The binder, an antibody Fv, covers a surface of helices and connecting loops on its target, a regulatory protein. This surface mixes nonpolar side chains, charged groups and exposed backbone.

Target sequence: MELKVKEVIKAKGFTMQQVADMLGITRDTLTRNINGNPTIETLEKIAKALGTSVSDLLDEEKPELEDKNTITCPVCHTKFKMER

Starting design: VH: QVQLQQSGPELVRPGASVKISCKASGYTFATNPMNWVKQRPGQGLEWIGWIFPLNDNTKYNEKFKGKATLTVDKSSSTAFMQLSSLTSEDSAVYFCATMLPPFKEYWGQGTTVTVSS VL: DIVMTQAAFSNPVTLGTSASISCRSSKSLLHSEGVTLLYWYLQRPGQSPQLLIYRASNRESGVPDRFSGSGSGTDFALRISRVEAEDVGVYYCGQDYETPITFGTGTKLELK

In silico complex, binder last:
Amino acid sequence: MELKVKEVIKAKGFTMQQVADMLGITRDTLTRNINGNPTIETLEKIAKALGTSVSDLLDEEKPELEDKNTITCPVCHTKFKMER
Amino acid sequence: QVQLQQSGPELVRPGASVKISCKASGYTFATNPMNWVKQRPGQGLEWIGWIFPLNDNTKYNEKFKGKATLTVDKSSSTAFMQLSSLTSEDSAVYFCATMLPPFKEYWGQGTTVTVSS
Amino acid sequence: DIVMTQAAFSNPVTLGTSASISCRSSKSLLHSEGVTLLYWYLQRPGQSPQLLIYRASNRESGVPDRFSGSGSGTDFALRISRVEAEDVGVYYCGQDYETPITFGTGTKLELK
Repeated sequence: MELKVKEVIKAKGFTMQQVADMLGITRDTLTRNINGNPTIETLEKIAKALGTSVSDLLDEEKPELEDKNTITCPVCHTKFKMER
Repeated sequence: QVQLQQSGPELVRPGASVKISCKASGYTFATNPMNWVKQRPGQGLEWIGWIFPLNDNTKYNEKFKGKATLTVDKSSSTAFMQLSSLTSEDSAVYFCATMLPPFKEYWGQGTTVTVSS
Repeated sequence: DIVMTQAAFSNPVTLGTSASISCRSSKSLLHSEGVTLLYWYLQRPGQSPQLLIYRASNRESGVPDRFSGSGSGTDFALRISRVEAEDVGVYYCGQDYETPITFGTGTKLELK
């Protein structure tokens, strides 16, 4: 799982320094966070400041779309709705 | 529609303070920094600073530290700037402005502050 | 602080001809992320500044294509083809490469 925080910052029209200032941290601290293994709490703070989600900061294949009330057959991959 | 609506003109005495407002609508106030800019005739535009409403973090032009104080009220989506110890040098039009992702910039209509000499 | 330099007046132009407004910064505005942090604004009489060009050469949405920005490093130009009466005003360049954000002193576009 890779972080794409730098790409999201650029797409939002910010520099790394601008985002660091918004978060109240140094640019070096922000760089260490995005190049390392930040905590979920750290990613949540960054995502919130950027007005985005933590999932947008991750470079991972998004799971197949599932409704809250669906299950996927493990053999055929057919989706079924569950009644509540 | 995005709108930045500033408070009306202020006529104030030297040595007093004034607080002007910038009410934002039509976008997410909390996650977009609000900038303040001063304009005197013949002196162009001067950046005062910005405030990030989410956490109240600020960045000031050193020239305006001690002169300007930036605050927000997130519940009303309103940014404020207080100017203290007013002199004739503070007579100007003051703008609030914000840039929204990816690159759309909005300005308030300006607030004229006149410090009687 | 980064100083932004503009001439106070453009050469007067005739409606329908082109104009060019220059801006020079005291420091390169090319950021390590590969973007040039230079902006152009128009302030028409009695109005707020309006962003025309962001990051040296990109038009803001709704800005007519007769406006174009060019340059890199420290030397920049705004070109206006087919000048219209509504283009009269003061043009500012500005930078957000570093704080404090700074602007040029403005260039007044004049018609003959």

All structures and outcomes here are computed predictions, not laboratory measurements. Binder residues carry H: (heavy chain) or L: (light chain), and target residues have no prefix. Numbering is sequential along each chain.

At the start, H:Pro33, H:Trp50 and H:Phe52 surround Met22, whose backbone is hydrogen-bonded by H:Asn55 and H:Asn57. Nearby, H:Lys59 pairs with Asp21, while H:Phe103 and L:Arg55 meet the loop at Gly13.

## Trial 1

H:Phe52Leu + H:Phe103Tyr alters two rings, the first lying against Met22 and Ala49, the second against Gly13. The pair is predicted to render the binder far less potent than the starting design. No reliable binding geometry emerges, so contacts cannot show which substitution is responsible.

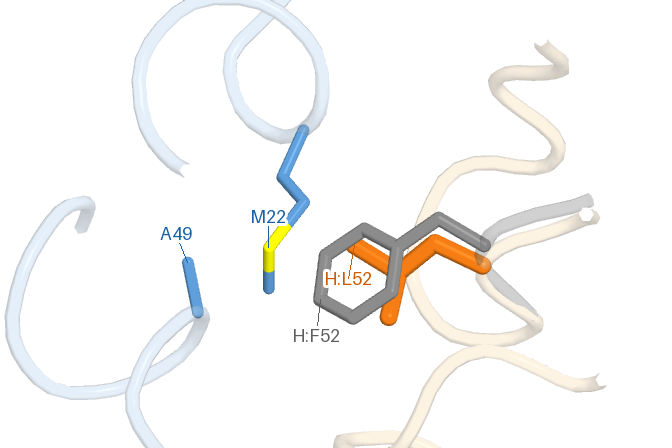
H:Phe52Leu beside Met22 and Ala49, with the old side chain gray, the new one orange and target residues blue. In every panel, a dashed line is a polar contact in that particular model; the text follows the consensus of the predictions, so the two can differ.

## Trial 2

H:Asn57Gly + L:Arg55Lys replaces residues that hydrogen-bond to the backbone of Met22 and Gly13, respectively. The variant is dropped, with much worse predicted binding. Its placement is uncertain. Glycine lacks the amide and lysine the guanidinium group, so either backbone anchor could be compromised.

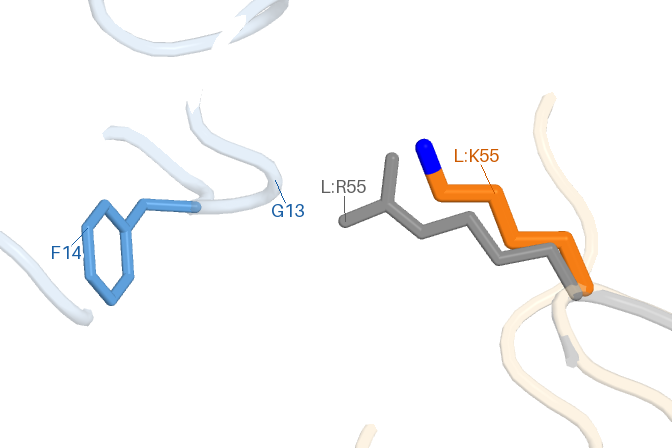
L:Arg55Lys near Gly13 and Phe14, with the variant overlaid on the earlier pose.

## Trial 3

L:Ser32Asp changes a CDR-L1 serine that only grazes Arg27. Modelled binding rises, and the variant becomes the running best. The aspartate forms a salt bridge with Arg27, probably turning a marginal contact into a useful one through complementary charge.

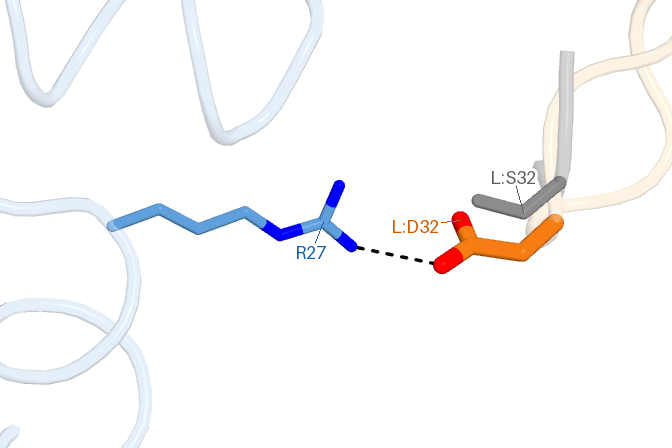
L:Ser32Asp beside Arg27.

## Trial 4

L:Leu37Asp replaces a leucine in faint contact with Thr15. With it, the binder is expected to bind far less avidly than the running best. The aspartate engages Thr15 no better, and the hydrogen bond from L:Arg55 moves from the backbone of Gly13 to that of Phe14. An unpaired charge here may be costly to desolvate or may disturb the arginine.

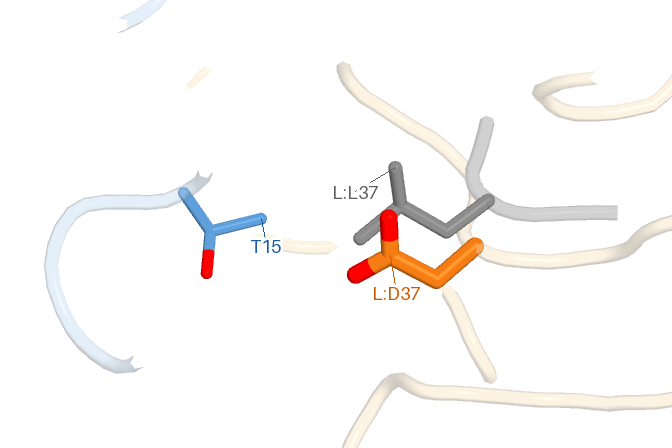
L:Leu37Asp beside Thr15.

## Trial 5

H:Phe52Ile exchanges the ring on Met22 and Ala49 for a branched aliphatic group. When this substitution is made, predicted binding goes down sharply, and no dependable pose is found. Because the substitution stands alone, it suggests that hydrophobicity is insufficient here without the ring's shape.

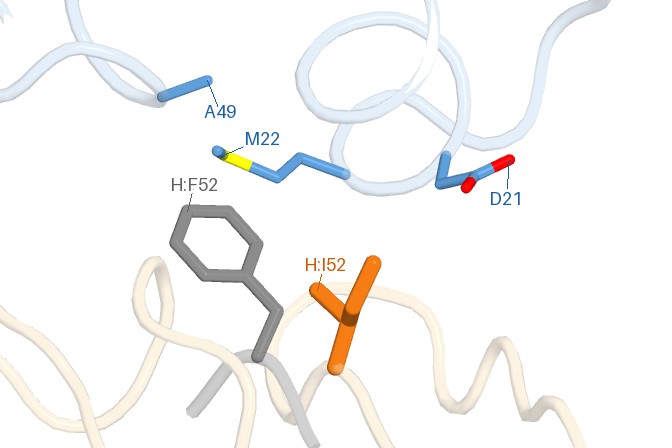
H:Phe52Ile with Asp21, Met22 and Ala49.

## Trial 6

H:Phe52Thr puts a small polar residue in place of the same ring. It is predicted to leave the binder far less potent than the running best. The complex is again poorly defined, plausibly because threonine is too short to span Met22 and Ala49.

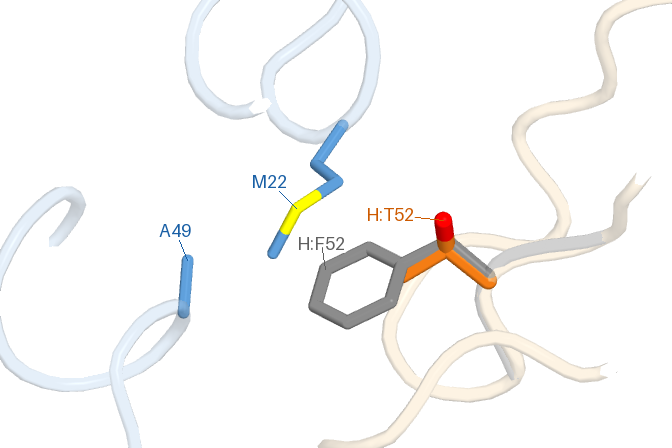
H:Phe52Thr near Met22 and Ala49, with the variant overlaid on the earlier pose.

## Trial 7

H:Thr31Tyr + L:Arg55Ser enlarges a residue resting on Gly51 and shortens the one bonded to Gly13. The variant is discarded, as its computed binding is much worse. It cannot be placed with confidence. Crowding by tyrosine and loss of the arginine's reach are both possible causes.

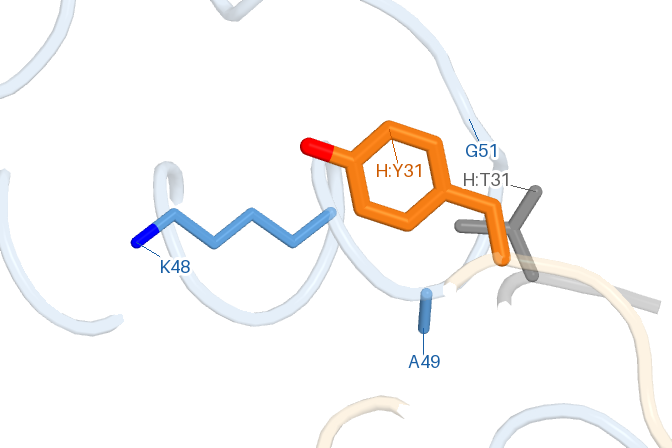
H:Thr31Tyr with Lys48, Ala49 and Gly51.

## Trial 8

H:Leu54Ile + L:Val35Ile changes a leucine against Lys48 and Ala49 and a valine that brushes Lys10. Modelled binding drops steeply. H:Ile54 retains only Lys48, L:Ile35 has no persistent partner, and H:Lys59 loses its packing against Asp21. Branching nearer the backbone may spoil the fit of CDR-H2, although neither substitution is isolated.

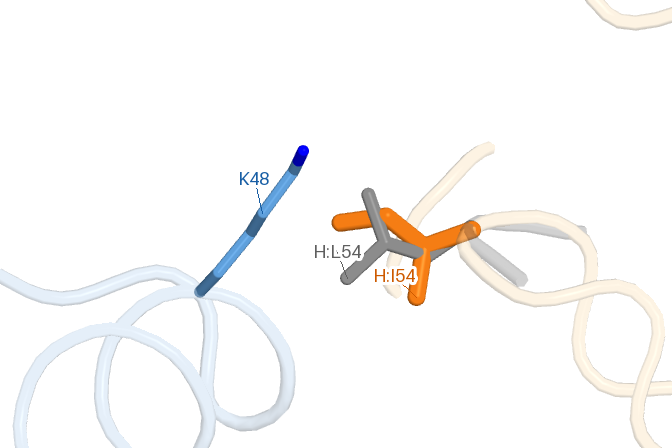
H:Leu54Ile beside Lys48, with the old binder overlaid on the new pose.

## Trial 9

H:Phe52Tyr + H:Asn55Ser adds a hydroxyl to the ring on Met22 and Ala49 and shortens a partner of the Met22 backbone. With both, the binder is expected to bind much less avidly. The new residues keep those contacts, but H:Thr31 leaves Gly51 and H:Leu54 leaves Ala49, suggesting that this edge of the interface loosens.

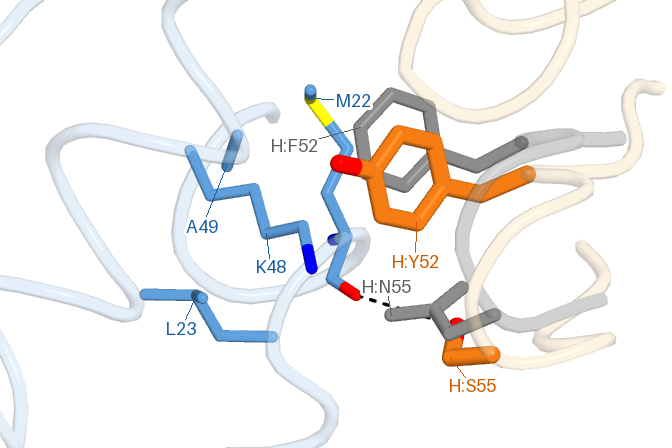
H:Phe52Tyr + H:Asn55Ser with Met22, Leu23, Lys48 and Ala49.

## Trial 10

H:Thr31Val + H:Phe52Tyr removes a hydroxyl beside Gly51 and adds one to the ring on Met22 and Ala49. Predicted binding goes down greatly. H:Val31 contacts Lys48 instead, while H:Tyr52 keeps its packing and gains a hydrogen bond to the Ala49 backbone. These contacts do not explain the loss, and an added hydrogen bond evidently guarantees no improvement.

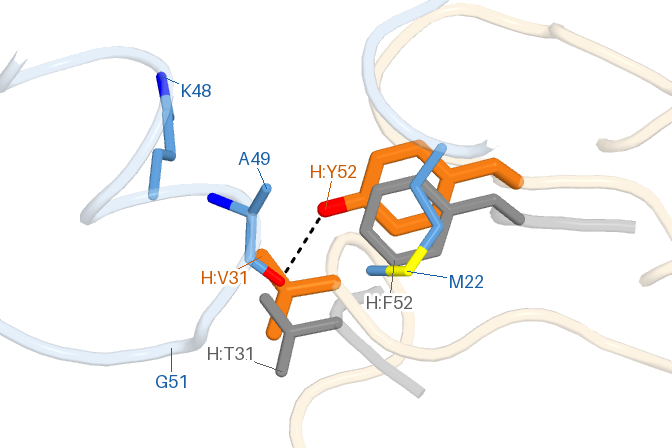
H:Thr31Val + H:Phe52Tyr with Met22, Lys48, Ala49 and Gly51.

## Trial 11

H:Phe52Tyr + L:Val35Ile alters the same ring and the valine skimming Lys10. The combination is predicted to make the binder far less potent than the running best. L:Ile35 and L:Glu33 now lie against Lys10, H:Pro101 reaches Phe14, and H:Thr31 trades Gly51 for Lys48. However, H:Tyr52 and H:Leu54 both miss Ala49, and L:Arg55 loses its bond to Gly13. These losses may outweigh the added packing.

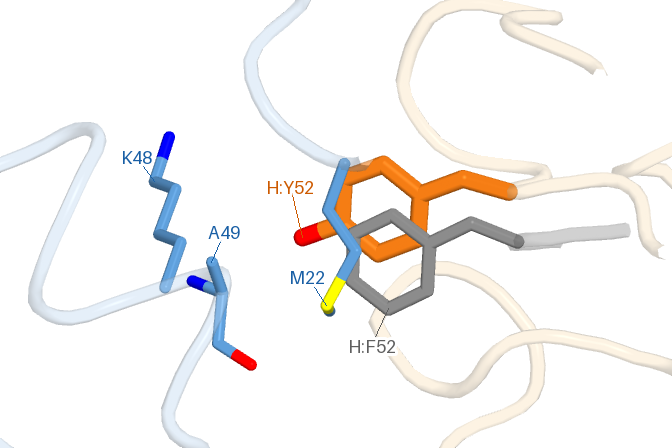
H:Phe52Tyr with Met22, Lys48 and Ala49.

## Trial 12

H:Phe52Tyr + H:Phe103Met changes the ring on Met22 and Ala49 and the ring on Gly13. The variant is set aside, with worse predicted binding. H:Tyr52 keeps both partners, but H:Met103 makes no lasting contact. H:Thr31 loses Gly51, H:Leu54 loses Ala49, and the Arg27 salt bridge disappears. New packing on Phe14 and Lys10 apparently fails to compensate.

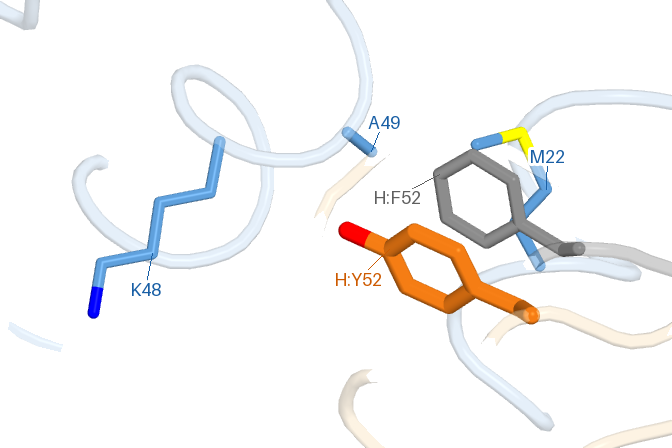
H:Phe52Tyr beside Met22, Lys48 and Ala49.

## Trial 13

H:Pro33Val + L:Val35Glu replaces a proline against Phe14 and Met22 and the valine at the fringe of Lys10. Modelled binding rises, and both substitutions join L:Ser32Asp in the running best. H:Val33 retains Met22, H:Pro101 takes up Phe14, and H:Thr31 releases Gly51. L:Glu35 lies against Lys10, where opposite charges may help although no salt bridge is seen. Either substitution, or both, could account for the gain.

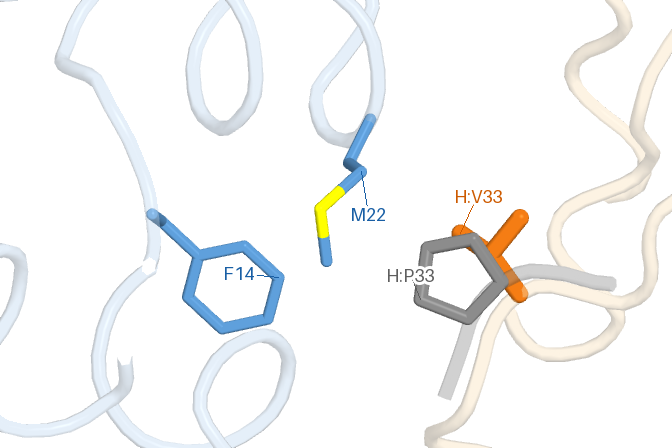
H:Pro33Val with Phe14 and Met22.

## Trial 14

H:Ala30Thr + L:Glu35Ile changes an alanine without a regular target partner and the glutamate on Lys10. With this pair, the binder is expected to bind less avidly than the running best. H:Thr30 remains unengaged, L:Ile35 still touches Lys10, and H:Asn32 gains contact with Phe14. Since packing persists, loss of the negative charge is a plausible cause, though an effect of the threonine cannot be excluded.

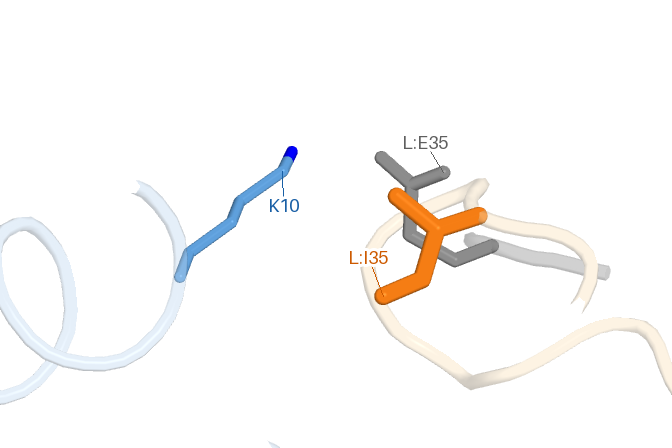
L:Glu35Ile beside Lys10.

## Trial 15

H:Lys59Gly + H:Phe103Tyr removes the side chain salt-bridged to Asp21 and adds a hydroxyl to the ring on Gly13. When both are made, predicted binding falls sharply, leaving no trustworthy pose. The missing charge pair may be responsible, but the tyrosine, also present in trial 1, may contribute.

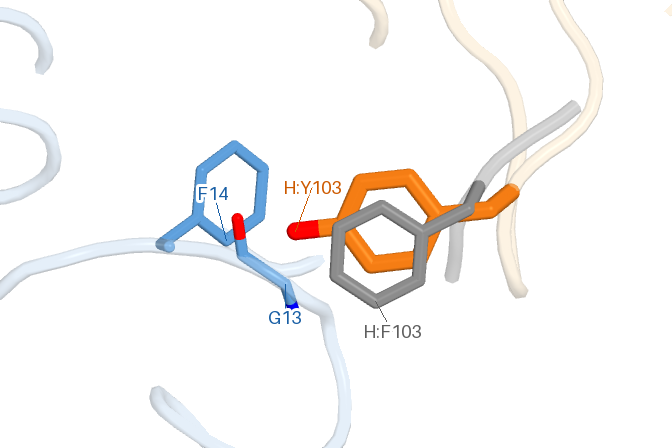
H:Phe103Tyr near Gly13 and Phe14, with the variant overlaid on the earlier pose.

## Trial 16

H:Phe52Met substitutes a flexible chain for the ring bridging Met22 and Ala49. It is predicted to render the binder far less potent than the running best. Methionine keeps Ala49 but loses Met22, which suggests that a broad, rigid ring is better able to hold both.

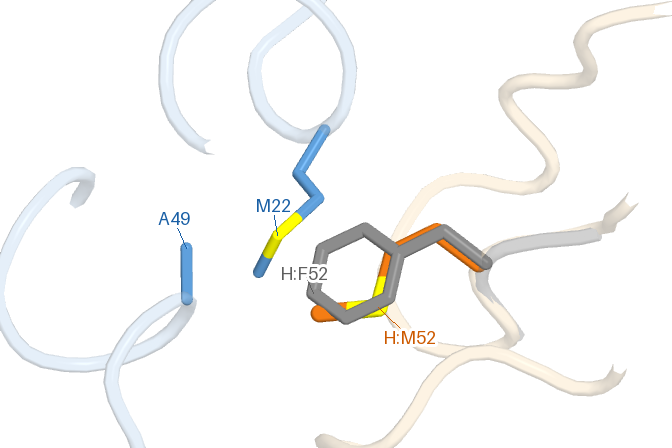
H:Phe52Met with Met22 and Ala49.

## Final design and target preferences

The best design overall comes from trial 13 and carries H:Pro33Val + L:Ser32Asp + L:Val35Glu. It is predicted to bind far better than the starting design, with moderate confidence in the modelled interface.

Final design: VH: QVQLQQSGPELVRPGASVKISCKASGYTFATNVMNWVKQRPGQGLEWIGWIFPLNDNTKYNEKFKGKATLTVDKSSSTAFMQLSSLTSEDSAVYFCATMLPPFKEYWGQGTTVTVSS VL: DIVMTQAAFSNPVTLGTSASISCRSSKSLLHDEGETLLYWYLQRPGQSPQLLIYRASNRESGVPDRFSGSGSGTDFALRISRVEAEDVGVYYCGQDYETPITFGTGTKLELK

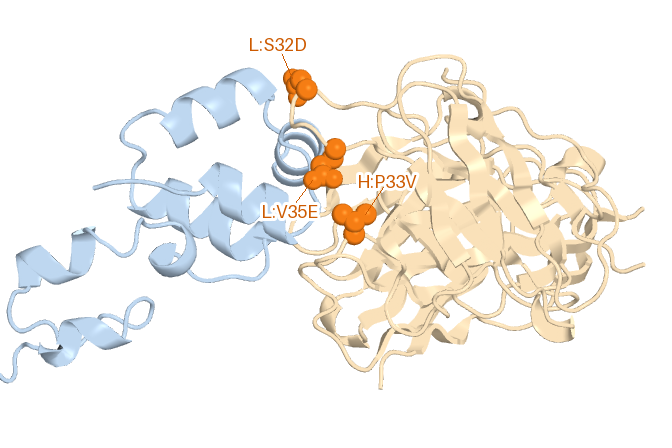
The final complex, with the target pale blue, the binder pale orange and side chains that differ from the start as orange spheres.

The predictions favor a nonpolar cluster around Met22, formed by H:Val33, H:Trp50 and H:Phe52. The evidence is clearest for H:Phe52, where isoleucine, threonine and methionine each greatly weaken predicted binding. Leucine and tyrosine also fare poorly there, though they are tried only in pairs. Around this core, the favored design retains backbone hydrogen bonds from H:Asn55, H:Asn57 and L:Arg55, packing by H:Leu54 and H:Phe103, and the salt bridge between H:Lys59 and Asp21. Their individual contributions are not isolated.

In CDR-L1, the predictions favor acidic side chains facing basic target residues: L:Asp32 at Arg27 and, less certainly, L:Glu35 at Lys10. They argue against aspartate in place of L:Leu37, where it finds no charged target partner, and against gaining peripheral contacts at the expense of the core packing and backbone hydrogen bonds.